User: What surface of the bacterial protein NIF3 1 does this nanobody cover?

Target: MYKLNFFVPLEDKESVKEALFSIGVGRYEKYESCSFETLGAGQFKPIKDANPYIGKVNKLEKVQEYKVEMICSDELIKEAIKVLKESHPYEEVAYEVFKMEEF

Starting nanobody: QVQLQESGGGLVQAGGSLRLSCAASGSTSSIKFWGWYRQAPGKQRELVAVIIKDLTFYADSVKGRFTISRDNAKNTVYLQMDSLRPEDTAVYYCNAIEKGVPPKRYWGQGTQVTVSS

Co-folded model of the target and the binder:
Amino acid sequence: MYKLNFFVPLEDKESVKEALFSIGVGRYEKYESCSFETLGAGQFKPIKDANPYIGKVNKLEKVQEYKVEMICSDELIKEAIKVLKESHPYEEVAYEVFKMEEF
Amino acid sequence: QVQLQESGGGLVQAGGSLRLSCAASGSTSSIKFWGWYRQAPGKQRELVAVIIKDLTFYADSVKGRFTISRDNAKNTVYLQMDSLRPEDTAVYYCNAIEKGVPPKRYWGQGTQVTVSS
């Protein structure tokens, strides 16, 4: 069992979540469409080799975004990452995958 | 740059149908995300439908009644709205997204849809 976390703009949160739920991400026991989300502030600074369409190299950018957290089965995690990248508006998607221990 | 122009809005009776169009012009070859959003007075803009390549997604409130489609030859995105209800009354906006860091978003000016009882 994996924990999948990703970061997404406010306007795209629901469409990305639905793309992941549609392939079975967020299922646990008797529940489906399971997620948790936190509104936060992301930031980044493009550097010389970045392809910045918006902003300037060496200028700090700040954006409002959600961190979305989902449980994902071992069998689905690779497909989940593919779906996340395809449905996400960013060319380079910020995401994290953690293996969950059972006790 | 991409410019979006919506059309097809108007006044319609409950139970009726409308077809919205969004014509895109400019450098559209890198646009893969198309959507319709709506905003009723005093409410936040909400997602109605999205088309990403061959995948379509709908808000629960419109599933089974609305259909998003795309005509690549005409560079146009459609929203077919059937079984319209008074709560569908809103300004409808076309949206297009060019992937990037950050992505670039394009919005139309909106078209009014009014559904009378």

Expert: The site spans two helices and neighboring loops, mixing acidic side chains with aromatic rings and prolines. All structures and effects on binding here are computed, not measured. Numbering is sequential along each chain, with no antibody scheme. Each mutant is compared with the template, the best design so far.

User: I only have budget for mutants that improve binding. Does V50S+I52R+K99F+R105Y qualify?

Expert: It doesn't; predicted binding goes down. CDR2 trades two hydrophobic side chains for polar ones, and CDR3 trades two positive charges for rings. Neither the start nor this mutant docks reliably, so contacts cannot explain the loss.

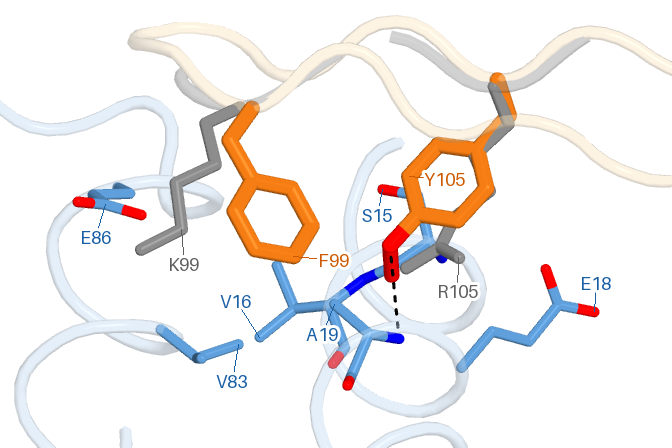
K99F and R105Y near target S15, A19 and E86, with the old binder overlaid on the new pose, old side chains gray, new ones orange and target residues blue. Dashes in these pictures mark polar contacts in a single prediction; a bond that most other predictions lack is treated as absent in the text.

User: Does Y106W weaken the interaction?

Expert: No, the modelled interaction is essentially unaffected. The larger CDR3 ring finds no lasting partner on the target, and the template keeps Y106.

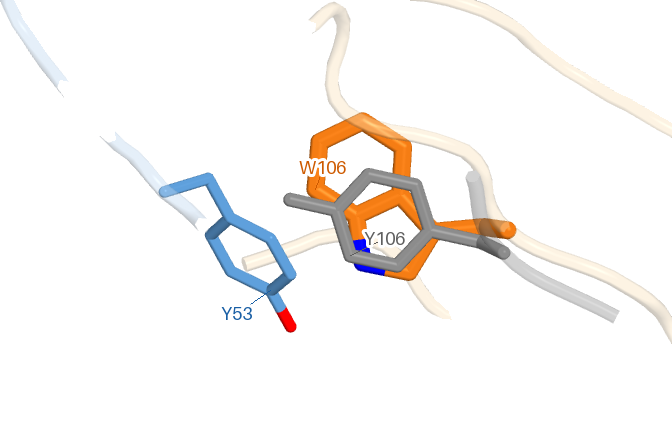
Y106W with target Y53.

User: Explain what G100V+K104Y does to binding.

Expert: It impairs predicted binding. CDR3 loses a flexible glycine and a charge, but the binder's placement remains too uncertain to say which matters.

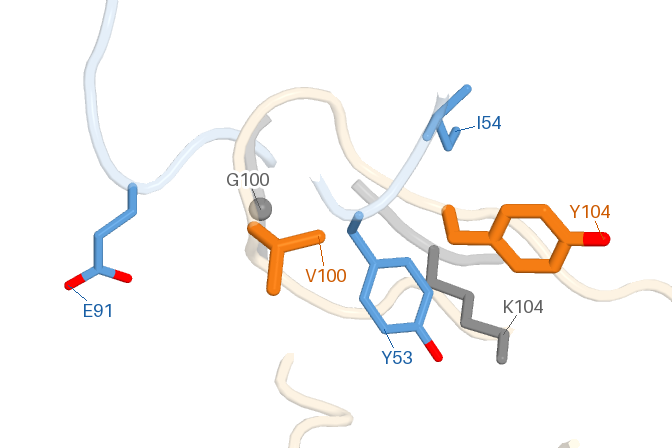
G100V+K104Y near target Y53, I54 and E91.

User: Estimate whether I97V+V101F improves, impairs, or maintains binding.

Expert: It likely maintains binding, by the prediction. In CDR3, V97 makes no consistent contact, while F101 lies against target F44, I54 and Y90 and forms a backbone hydrogen bond with target Y53. These contacts bring no net gain, so the template is unchanged.

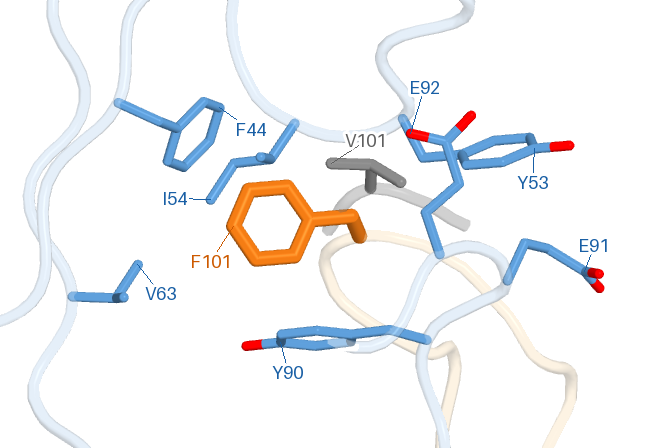
V101F among target F44, Y53, I54 and Y90.

User: Is K104V+R105S tolerated without loss of affinity?

Expert: No, predicted affinity is lost. Removing two positive charges from CDR3 may reduce attraction to this acidic site, though there is no dependable pose to check that against.

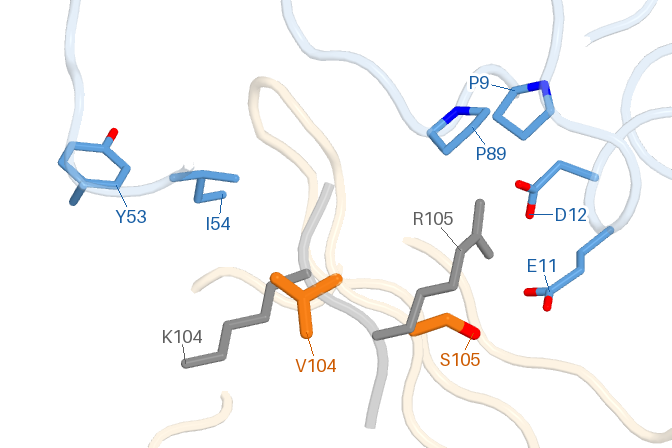
K104V+R105S near target E11, D12 and Y53.

User: Does I97P+K104R+R105Y+Y106R earn a place in my budget?

Expert: It doesn't; computed binding goes down. These substitutions rearrange CDR3's charges and add a proline that could distort its base. The docking is unresolved, and so is the cause.

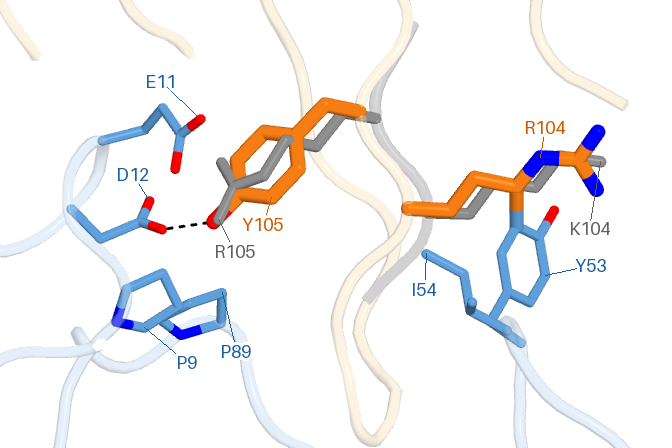
K104R and R105Y near target E11, D12 and P89.

User: Does T56I weaken the interaction?

Expert: No, the predicted interaction tightens, and this mutant becomes the template. The binder now settles into a defined position, yet I56 in CDR2 has no persistent contact with the target. The effect may be indirect, perhaps through loop shape.

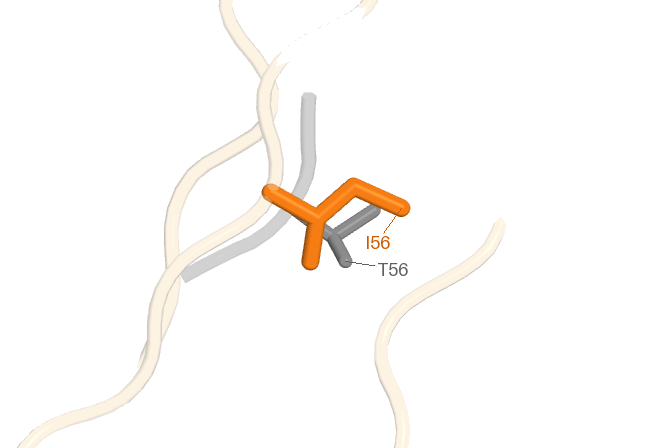
T56I, with no target residue close enough to draw.

User: Explain what F33K does to binding.

Expert: It impairs modelled binding. In the template, F33 of CDR1 rests against target S87, H88 and P89; with lysine, the binder no longer docks convincingly. The ring may help anchor this arrangement.

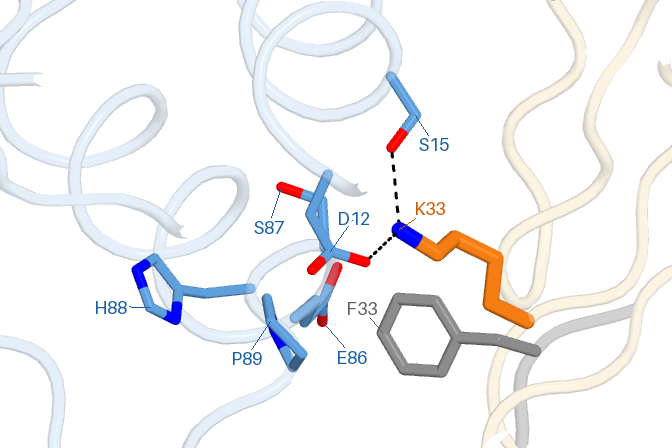
F33K near target D12, S87, H88 and P89.

User: What is your estimate for L55R+G100I?

Expert: It is expected to impair binding. In the template, L55 of CDR2 grazes target A19, and the binder's G100 backbone hydrogen-bonds to those of target P89 and E91. The mutant has no reliable placement. Isoleucine might obstruct that close approach, but the arginine could also be responsible.

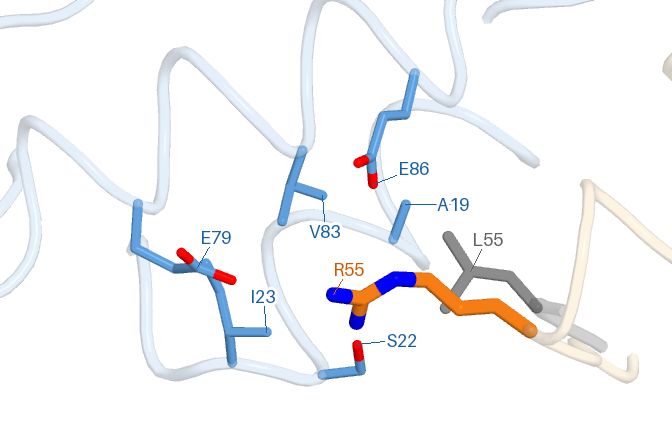
L55R near target A19, V83 and E86.

User: Is P102L tolerated without loss of affinity?

Expert: Yes, with predicted affinity about unchanged. P102 in CDR3 only brushes target F44 and Y90, whereas leucine sits against target F44, P46 and E61. Binder K99 gains contact with target Y90, but binder V101 loses its hold on F44 and Y90. The changes may cancel, and the template keeps proline.

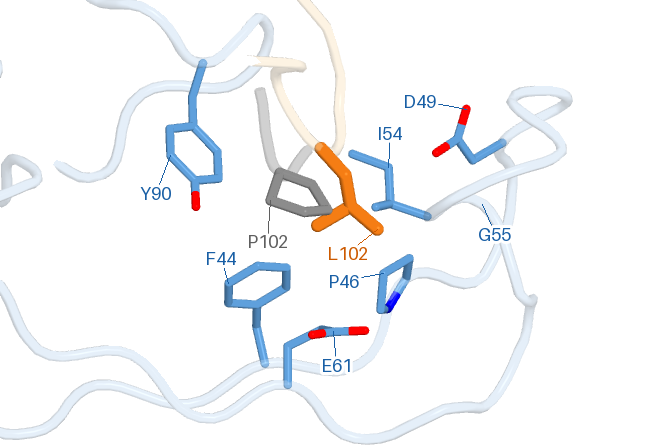
P102L near target F44, P46 and E61.

User: Does V101F alone qualify for my budget?

Expert: It qualifies; predicted binding goes up, and F101 joins the template. Valine already touches target F44 and Y90. Phenylalanine keeps both, reaches target Y53 and I54, and adds a backbone hydrogen bond with I54, so it probably fills this hydrophobic patch better. Elsewhere, binder F33 shifts from target S87, H88 and P89 to S15, while binder I52 and K99 engage target E86. The earlier neutral mutant with F101 carries I97V and lacks T56I, so the benefit seems to depend on background.

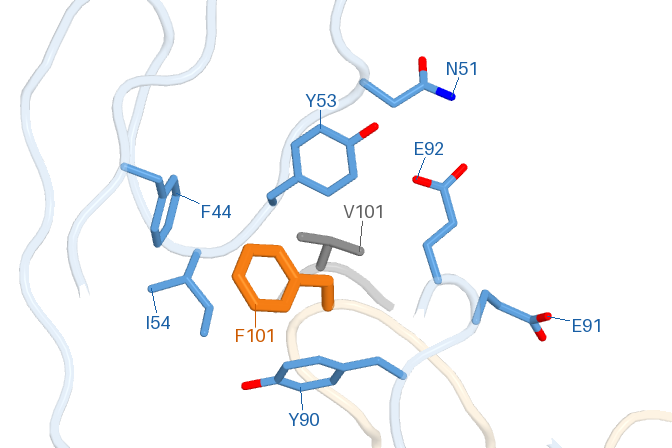
V101F among target F44, Y53, I54 and Y90.

User: Does L55M+P103Q weaken the interaction?

Expert: Yes, it weakens the computed interaction. Binder L55 leans on target A19, whereas M55 only skims target E86. In CDR3, Q103 keeps proline's contacts with target P89 and Y90 but lacks its rigidity. Other contacts shift too, including the loss of binder F57's contact with target S22. A looser loop is plausible, but neither substitution is isolated.

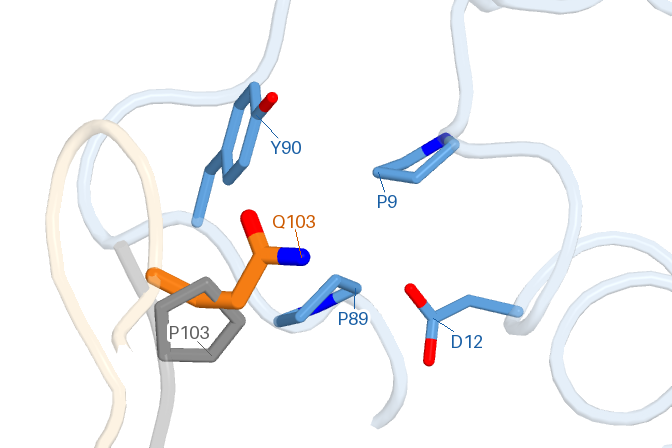
P103Q beside target P89 and Y90.

User: Explain what F33K does on the current template.

Expert: It again impairs predicted binding. Binder F33 now lies against target S15, and lysine replaces that contact with hydrogen bonds to S15 and the backbone of target S87. Without a salt bridge, these may not repay the lost packing and the cost of partly burying a charge.

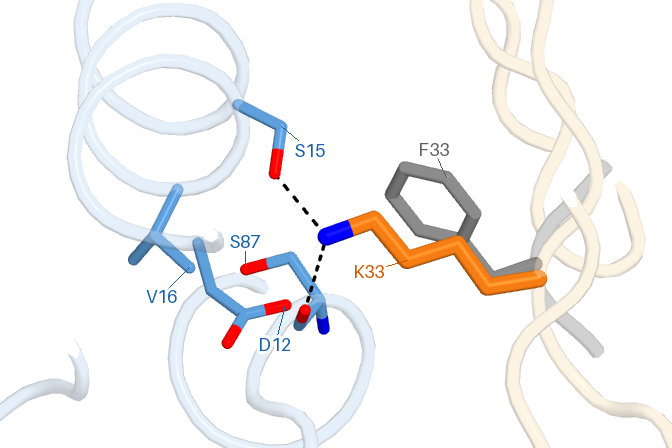
F33K near target D12, S15 and S87.

User: Estimate the effect of K32F+F33K+L55M+F57L.

Expert: It likely improves binding in the model, and becomes the template. In CDR1, K32 has no stable partner, but F32 covers target S87, H88 and P89. Binder K33 now forms a salt bridge with target D12 as well as a hydrogen bond to S15.

In CDR2, M55 keeps leucine's contact with target A19 and adds V83, while the smaller L57 retains target E18 and A19 but gives up S22. Framework L47 gains target E14. As possible costs, binder I52 and K99 let go of target E86, and binder D60 nears the similarly negative target E18.

Lysine at binder position 33 may work here because a neighboring ring supplies packing and its charge finds a partner, though no single substitution can take the credit.

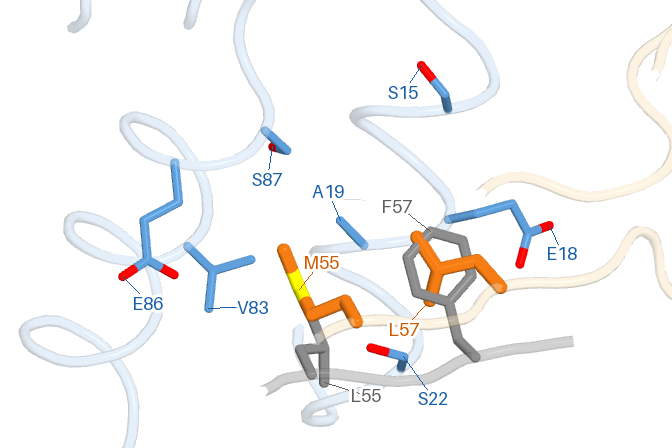
L55M and F57L near target E18, A19, S22 and V83.

User: Is S30Y+I97Y+E98R+K99S tolerated without loss of affinity?

Expert: No, predicted affinity falls sharply, and the binder loses its defined placement. In the template, binder S30 and E98 have no regular contacts, and I97 just reaches target D12. Binder K99, however, hydrogen-bonds to the backbones of target K85 and H88 and lies along P89 and E91. Serine is probably too short to do this, although the other three substitutions could also disrupt the loops.

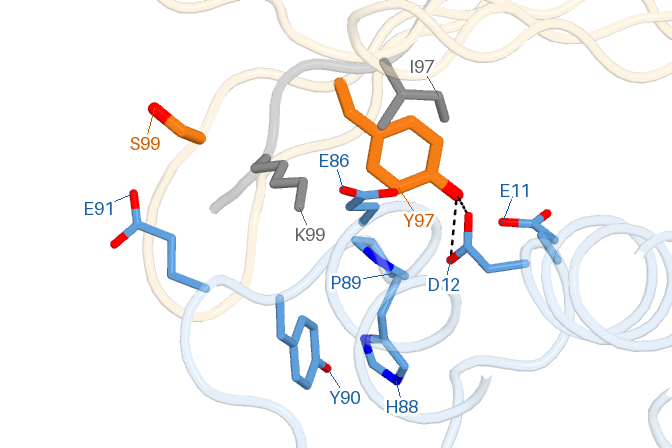
I97Y and K99S near target D12, H88, P89 and E91.

User: Is K53H+I97V worth my budget?

Expert: It is; computed binding goes up, and both substitutions enter the template. H53 in CDR2 touches target E86 as lightly as the lysine does, and V97 in CDR3 gives up isoleucine's faint contact with target D12. The contacts do not explain the gain.

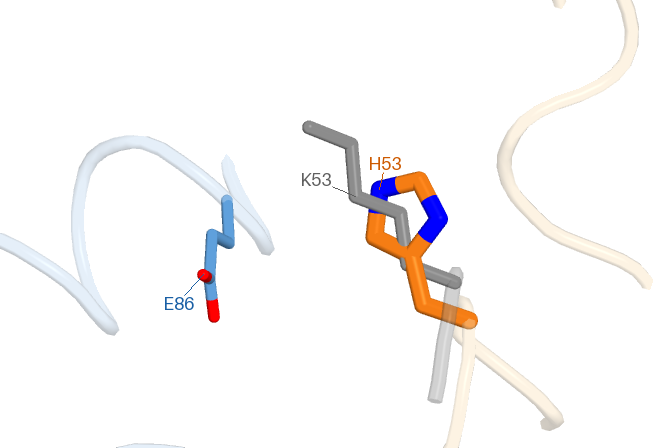
K53H beside target E86.

User: Does K99G+G100D weaken the interaction?

Expert: Yes, it greatly weakens the predicted interaction, so the template stays. Glycine at binder position 99 loses the hydrogen bonds to target K85 and H88 and the contact with E91, and scarcely reaches P89. Binder D100 keeps the backbone bond to target P89 and meets target Y53, but brings negative charge to an acidic region. New contacts from binder H53 and M55 to target E86 do not compensate. Both of the steepest losses remove binder K99, which suggests it matters, though it is never changed alone.

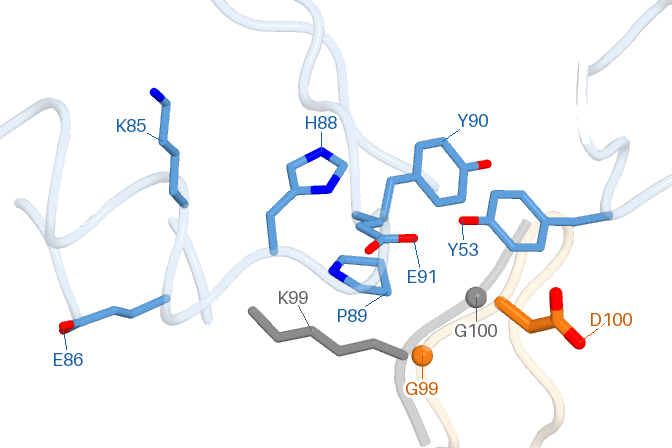
K99G+G100D near target Y53, K85, H88, P89 and E91.

User: Which design is best overall?

Expert: The one carrying K32F+F33K+K53H+L55M+T56I+F57L+I97V+V101F. It is predicted to bind far better than the start, with a confidently modelled interface.

Its sequence: QVQLQESGGGLVQAGGSLRLSCAASGSTSSIFKWGWYRQAPGKQRELVAVIIHDMILYADSVKGRFTISRDNAKNTVYLQMDSLRPEDTAVYYCNAVEKGFPPKRYWGQGTQVTVSS

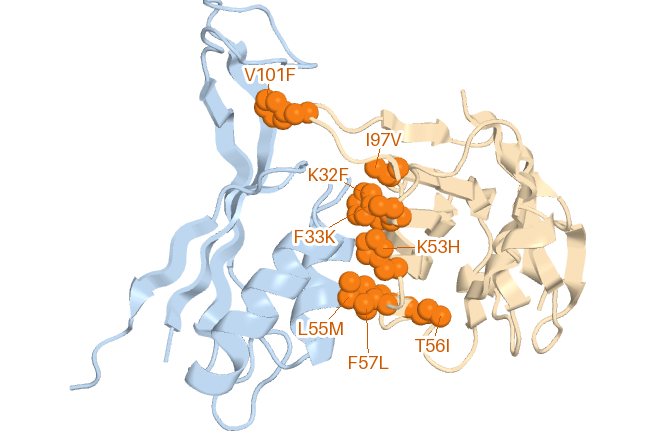
The final complex, with the target pale blue, the binder pale orange and side chains that differ from the start as orange spheres.

User: What does this target want from a binder?

Expert: The predictions favor a CDR3 that follows the target loop around P89 closely. That means a long, positive K99 reaching the target backbone, a small G100 pairing backbone to backbone, and an aromatic F101 against target F44, I54 and Y90. Binder P102 and P103 add nonpolar contact, and R105 forms salt bridges with target E11 and D12.

In CDR1, they favor a ring at 32 over target S87, H88 and P89, together with a lysine at 33 facing target D12. Hydrophobic binder residues L47, V50, I52 and L57 cover the helices, and isoleucine at 56 is favored without a lasting contact.

They disfavor F33K on its own, and every mutant that replaces binder K99, G100, P103 or R105, although those verdicts all come from combined substitutions.